Student: A glycine sits partway along a helix at this site, a spot with no side chain on a surface rich in arginines and nonpolar residues. The target is a glycosyl transferase family 28 C-terminal domain-containing protein, and its partner is a 76-residue minibinder.

The target sequence is MLVVVGTDKHPFNRLMDWIEGWYAGRAEPPTVVVQHGSSRVPDVPGATAFLGHAELGGAMAGARIVVSHGGPATIAEARAAGRLPIVVARDPEYGEHVDEHQMRYTARLATAGEIRLCRSAEEFHRALDEGLAAPAAFQIDQAAEQDRFAAREQAAARVGRIVEELVRTADRRRGVR

The starting binder is MALSPEELEALRMAQKEFIEVYRKFGDDELAEKVAKMSDEEFNEYLMAVLSNPLSGDEDNPDVLAFFEELRKFLGL

Predicted starting complex, target first:
Amino acid sequence: MLVVVGTDKHPFNRLMDWIEGWYAGRAEPPTVVVQHGSSRVPDVPGATAFLGHAELGGAMAGARIVVSHGGPATIAEARAAGRLPIVVARDPEYGEHVDEHQMRYTARLATAGEIRLCRSAEEFHRALDEGLAAPAAFQIDQAAEQDRFAAREQAAARVGRIVEELVRTADRRRGVR
Amino acid sequence: MALSPEELEALRMAQKEFIEVYRKFGDDELAEKVAKMSDEEFNEYLMAVLSNPLSGDEDNPDVLAFFEELRKFLGL
Repeated sequence: MLVVVGTDKHPFNRLMDWIEGWYAGRAEPPTVVVQHGSSRVPDVPGATAFLGHAELGGAMAGARIVVSHGGPATIAEARAAGRLPIVVARDPEYGEHVDEHQMRYTARLATAGEIRLCRSAEEFHRALDEGLAAPAAFQIDQAAEQDRFAAREQAAARVGRIVEELVRTADRRRGVR
Repeated sequence: MALSPEELEALRMAQKEFIEVYRKFGDDELAEKVAKMSDEEFNEYLMAVLSNPLSGDEDNPDVLAFFEELRKFLGL
């Protein structure tokens, strides 16, 4: 099981409380890796502050259950690894994010059946127990998601190179730099 | 200052990439909206995406993820 909070500077201590409470309540807990970032260290074996890009990709490929914050890139990576992520959105009311954007788009993803959104500790614990008992409910068609992910990354890189060229050309015409 | 021929060509290439990406996401409505934009309209659209992609009412998750990856590529 992999839990990731992303790289946001705001702590996600509420998710740390929820995973810690769930882990403590199990007689035989599974192996859990928690990437806690700027959040407090949970009382769970295998907690780490950061994972490098390659380490995160390997952990997602190896994990049967992926728990994610509401970050679009992290959700897309989990889905491209063939996992339906269990998601808890960062909430600005708890100081977890600058605004409500994670809450808005995770609600839309949940309606579309693309994530398992959890809005309470009880929903979260239930989703984790379901994932352990029936992991197939949290698996998706990896091939289609990999194609969507690759296409988006390639398009972002192509557009990004064009934008860099536009800025450089405009600077030359203005005599800036 | 008006865009040079080279800048206009690059802008139109970026517009084509946006249209293709939106069609791959299955968002043909958004693809058509962008396809109908003039050079000036698309330039404003692109600048808005780069400045504050969340200020619009875009609600397609794949489009929002694309905006995030684009800004990440540019170091924004």

How should I read the comparisons?

Tutor: Every structure and binding effect here, however believable, is computed rather than measured. Each mutant is built on the best design so far, the incumbent, and compared with it.

Student: What happens with Glu17Trp, in the binder's first helix?

Tutor: Computed binding goes down sharply. Glu17 forms a salt bridge with the target's Arg158 and lies against its Val159 and Ile162. Tryptophan removes the charge and adds a bulky ring, and either could be costly. The mutant has no reliably modelled position on the target, so its contacts are unknown.

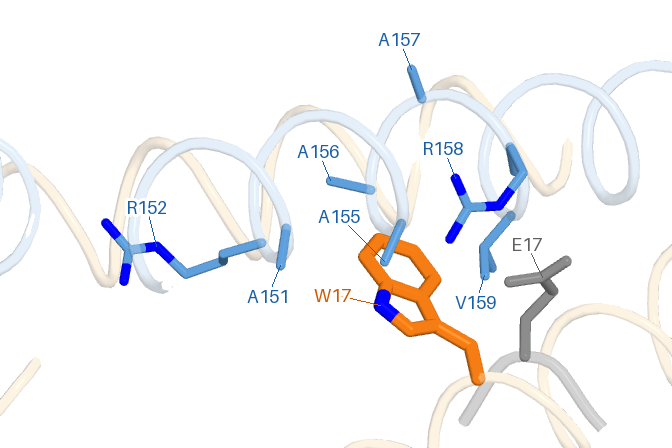
Glu17Trp is overlaid on the earlier pose near target Ala155, Arg158 and Val159, with the old side chain gray, the new one orange and target residues blue. In every panel, a dashed line is a polar contact in that particular model; the description keeps to bonds found in a majority of the models.

Student: And Glu17Met, at the same position?

Tutor: It is predicted to bind more weakly, though the loss is smaller than with tryptophan. Again the placement is uncertain. Methionine is flexible and closer to glutamate in size, but cannot form the salt bridge. Together, the two mutants suggest that the negative charge matters here.

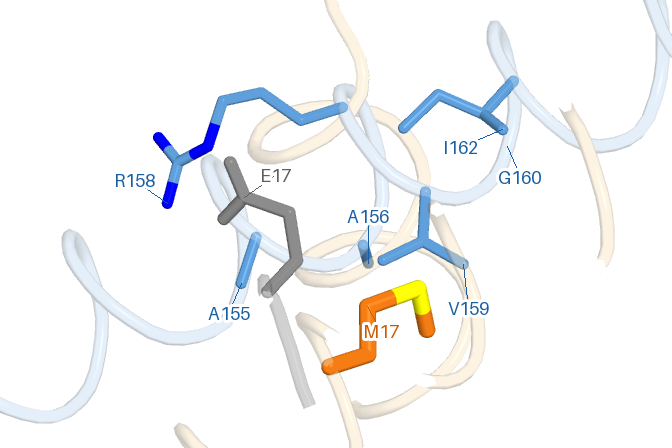
Glu17Met is overlaid on the earlier pose beside target Arg158, Val159 and Ile162.

Student: What does Phe66Asp do in the binder's fourth helix?

Tutor: It is predicted to destabilize the complex severely. The phenylalanine covers the target's Arg152, Ala155, Ala156 and Val159, a largely nonpolar patch where the small alanines leave room for a ring. No trustworthy arrangement emerges for aspartate, which would probably leave a gap and bury a charge that prefers water.

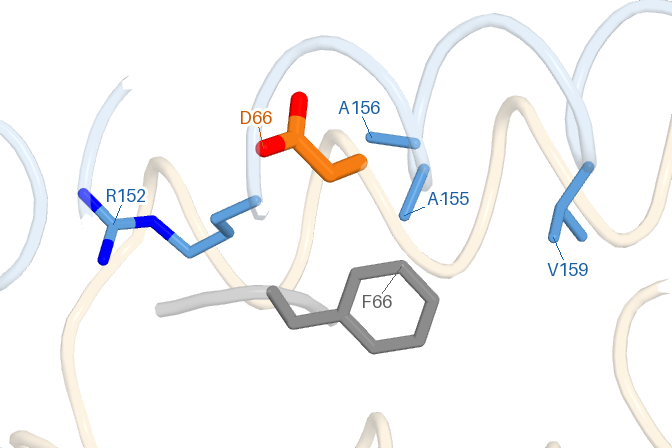
Phe66Asp is superimposed on the earlier pose with target Arg152, Ala155, Ala156 and Val159.

Student: How about Glu58Ser, in the loop before that helix?

Tutor: Computed binding goes up, and this mutant becomes the incumbent. Neither glutamate nor serine keeps a consistent contact with the target in this comparison, and binder Val21 loses its contact with target Ala155. The contacts don't explain the gain. Removing a charge from an acidic loop might ease repulsion within the binder, but that is conjecture.

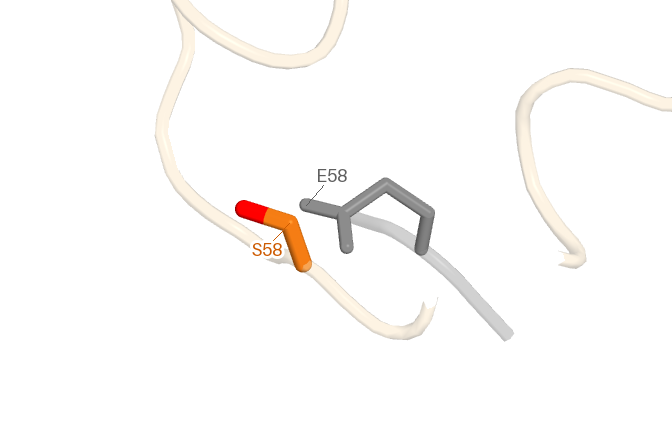
Glu58Ser is shown with no target residue near enough to draw.

Student: With Ser58 carried forward, what comes of Leu64Gln in the fourth helix?

Tutor: The mutant is predicted to bind more weakly. Leucine rests against the target's Tyr105, while glutamine touches both that ring and target Pro72. Elsewhere, binder Glu17 loses its packing against target Arg158. A polar amide may be poorly repaid for shedding water between these rings, even though it reaches further across the surface.

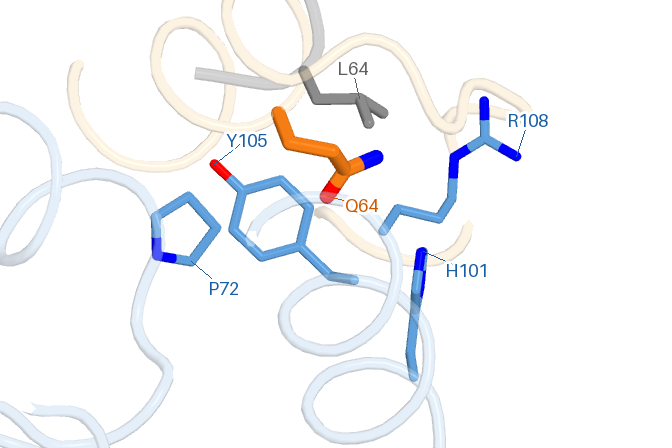
Leu64Gln appears with target Pro72, His101, Tyr105 and Arg108.

Student: Back in the first helix, what about Ala10Met?

Tutor: Computed binding is essentially unchanged, so Ala10 stays. Alanine already touches the target's Leu166, and methionine extends to its Glu165 and Thr169 as well. Perhaps the added contact with polar neighbors only offsets the cost of ordering a long, flexible side chain.

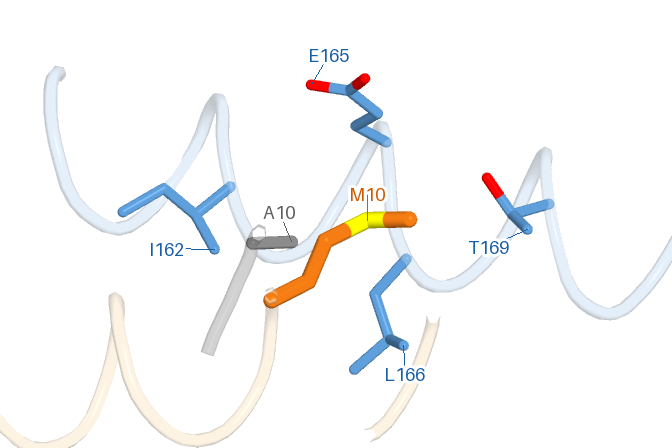
Ala10Met is drawn beside target Ile162, Glu165, Leu166 and Thr169.

Student: How does Leu64Thr compare with the incumbent?

Tutor: It is predicted to bind about equally well, and leucine is retained. Threonine keeps the contact with target Tyr105. Elsewhere the shifts are mixed: binder Val21 regains target Ala155, for example, but binder Leu46 loses target Val163, and binder Glu6 approaches the like-charged target Glu165. Since threonine is polar too, glutamine's result may reflect its length or its amide more than polarity alone.

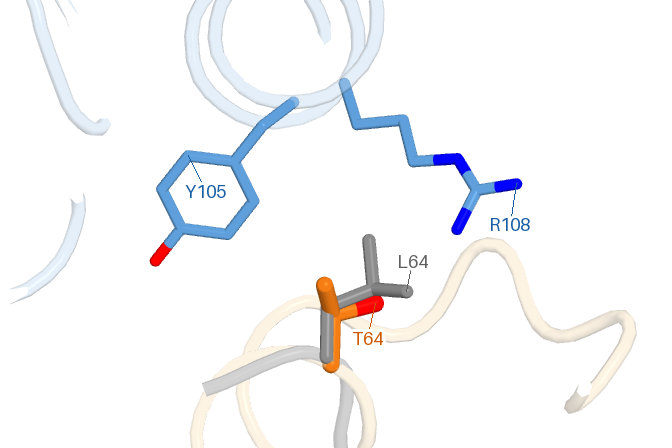
Leu64Thr is shown next to target Tyr105 and Arg108.

Student: What follows from Leu74Tyr, near the end of the fourth helix?

Tutor: Computed binding goes down steeply. Leu74 fits over the target's mid-helix glycine, Gly160, and against its Val163 and Glu164. A glycine leaves a shallow hollow that a nonpolar side chain can fill. Tyrosine's longer, rigid ring and hydroxyl may not fit there, although the mutant's docking is too uncertain to show a specific clash.

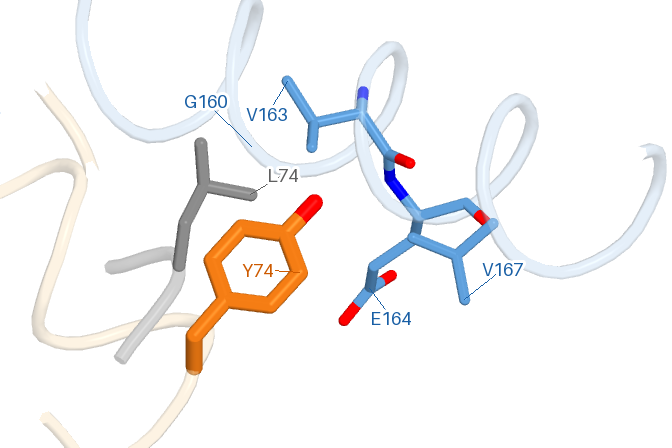
Leu74Tyr is displayed with target Gly160, Val163, Glu164 and Val167.

Student: At the binder's other end, what is the effect of Ala2Asn?

Tutor: It is predicted to stabilize the complex, and Asn2 joins Ser58 in the incumbent. Both alanine and asparagine hydrogen-bond to target Arg173 through the backbone of this terminal loop, so the local contact offers no explanation. Further away, binder Leu54 picks up target Arg108 and binder Leu70 picks up target Ala156, while other contacts disappear, including binder Pro61 with target Leu109. The benefit may be indirect.

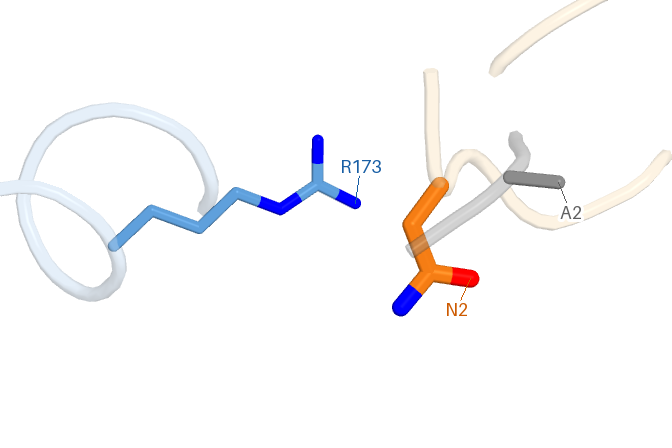
Ala2Asn is shown near target Arg173, with the old binder overlaid on the new pose.

Student: What about Leu54Lys, in the loop after the third helix?

Tutor: That edit is predicted to destabilize the complex. In the incumbent, Leu54 lies along the target's Arg104 and Arg108, whose hydrocarbon stems offer nonpolar surface. Lysine gives up that packing and brings a positive charge close to Arg104, so repulsion is a likely contributor. A backbone hydrogen bond that the incumbent's Ser58 makes to target Arg108 also goes.

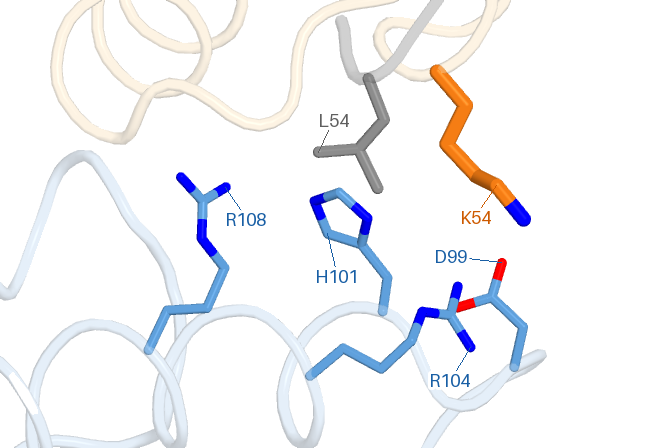
Leu54Lys appears among target Asp99, His101, Arg104 and Arg108.

Student: How does Phe73Leu fare in the fourth helix?

Tutor: Computed binding holds about level, and the incumbent stands. Phenylalanine spans the target's Ala157, Gly160 and Arg161, whereas leucine settles on its Ala156 and Ala157. Binder Leu64 and Glu69 gain contacts with target Tyr105 and Ala156, respectively. The aromatic ring seems dispensable at this position.

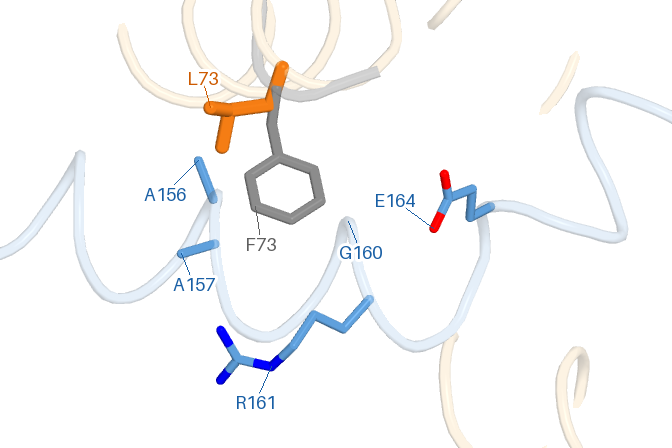
Phe73Leu is drawn with target Ala156, Ala157, Gly160 and Arg161.

Student: And Asp62Leu, near the start of that helix?

Tutor: This mutant is predicted to bind far more weakly. The incumbent's Asp62 forms salt bridges with the target's Arg148 and Arg152. Leucine has a similar branched shape but no charge, and the modelling settles on no dependable complex. Leaving those arginines without their acidic partner is the likely cost.

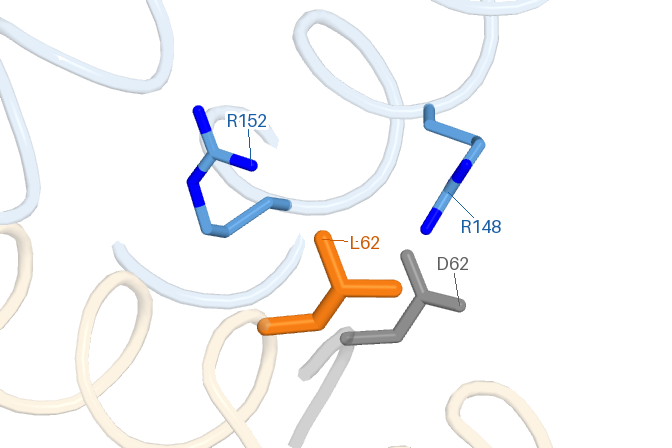
Asp62Leu is shown beside target Arg148 and Arg152.

Student: What does Phe73Lys do?

Tutor: The predicted stability of the complex is much the same, so Phe73 remains. Like leucine, lysine touches the target's Ala156 and Ala157 and gives up its Gly160 and Arg161. Binder Leu70 also loses target Ala156. Lysine's carbon chain may supply enough packing while its charged tip stays in water.

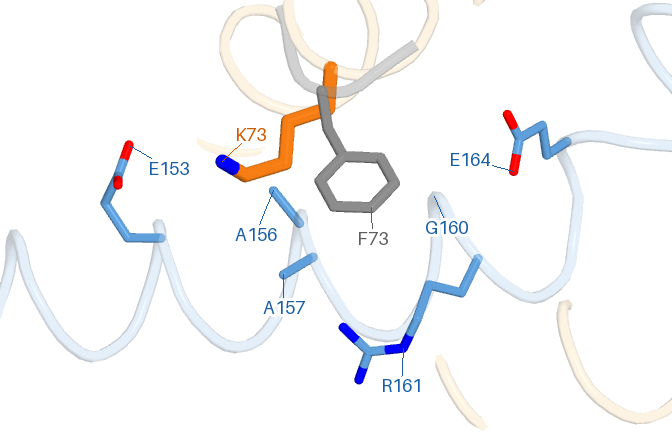
Phe73Lys appears with target Glu153, Ala156, Ala157, Gly160, Arg161 and Glu164.

Student: Also in the fourth helix, how does Glu68Asp turn out?

Tutor: Computed binding goes down. The incumbent's Glu68 lies against the target's Pro72 and Tyr105 and hydrogen-bonds to its His101. Aspartate keeps Pro72 but loses the other two, bonding instead to the backbone of target Ala73. Contacts around the binder's nearby loop also rearrange. The charge is identical, so glutamate's extra reach probably makes the difference.

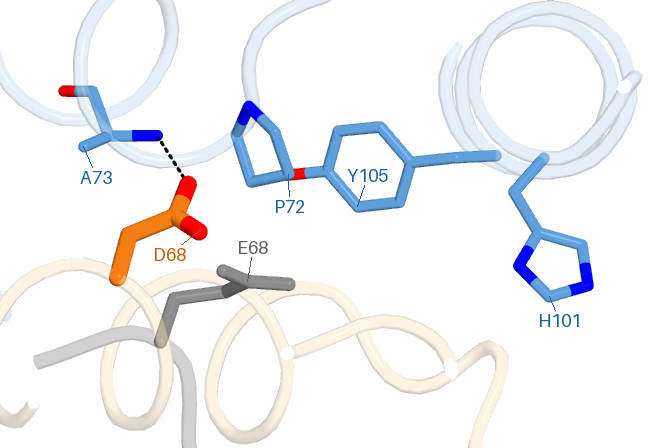
Glu68Asp is displayed among target Pro72, Ala73, His101 and Tyr105.

Student: What is the result of Phe66Ala?

Tutor: It is predicted to destabilize the complex greatly. The incumbent's ring covers target Ala155, Ala156 and Val159, and the alanine mutant cannot be placed with any assurance. Alanine adds no charge, so charge burial alone cannot account for both mutants at this position. Their shared problem appears to be the loss of a large nonpolar side chain.

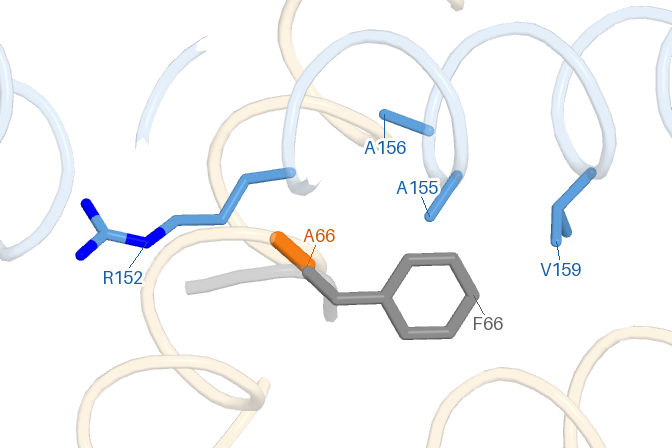
Phe66Ala is drawn against target Arg152, Ala155, Ala156 and Val159.

Student: What happens with Lys24Glu, in the first helix?

Tutor: The mutant is predicted to bind more tightly and becomes the incumbent. Lysine only grazes the target's Ala151, whereas glutamate forms a salt bridge with its Arg158. Binder Glu17 loses some packing on that arginine but keeps its own salt bridge. Binder Phe25 also gains target Ala155, and binder Leu54 gains target His101 and Tyr105. Turning a positive charge negative near an arginine plausibly explains the gain.

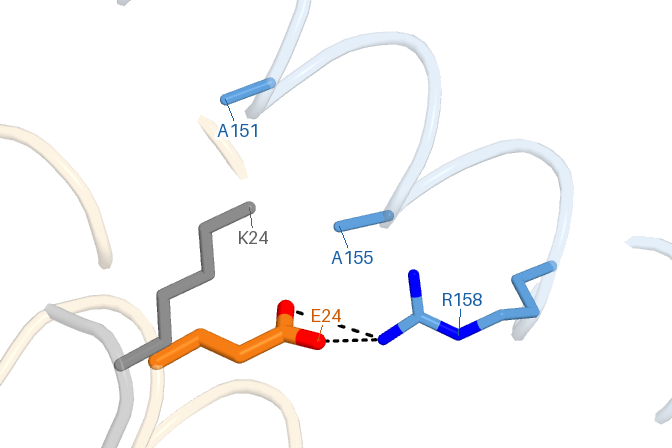
Lys24Glu is shown with target Ala151, Ala155 and Arg158.

Student: Which design ranks highest overall?

Tutor: The one carrying Ala2Asn/Lys24Glu/Glu58Ser, which is predicted to bind far more tightly than the start and has a confidently modelled interface.

Its sequence is MNLSPEELEALRMAQKEFIEVYREFGDDELAEKVAKMSDEEFNEYLMAVLSNPLSGDSDNPDVLAFFEELRKFLGL

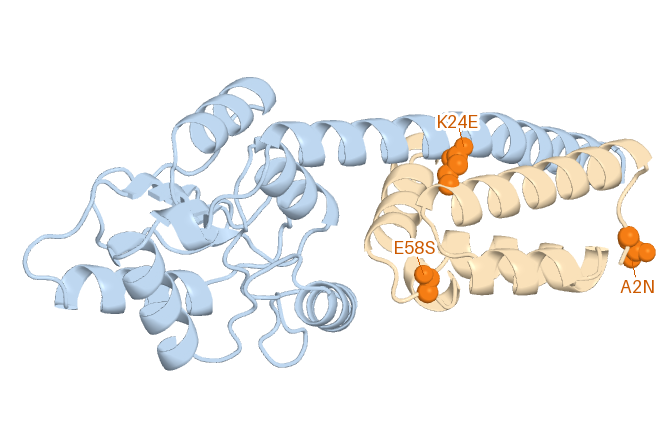
The whole final complex shows the target in pale blue and the binder in pale orange, with the side chains of Ala2Asn/Lys24Glu/Glu58Ser as orange spheres.

Student: So what does this target want from a binder?

Tutor: The predictions favor nonpolar packing along the target helix that runs through Ala155, Val159 and Gly160, with acids placed against the surrounding arginines. On the binder, that means a large hydrophobic side chain like Phe66 and a compact aliphatic one like Leu74. Binder Glu17 and Glu24 pair with target Arg158, and binder Asp62 pairs with target Arg148 and Arg152. At the neighboring patch around target His101 and Tyr105, the models favor a nonpolar Leu54 and the full length of Glu68 on the binder. Its Asn2 and Ser58 are also preferred, for unclear reasons.

The predictions argue against removing the acids at binder positions 17 and 62, shrinking Phe66, shortening Glu68, or placing tyrosine at 74, lysine at 54 or glutamine at 64. There is more freedom elsewhere: methionine at 10, threonine at 64, and leucine or lysine at 73 each leave computed binding about the same.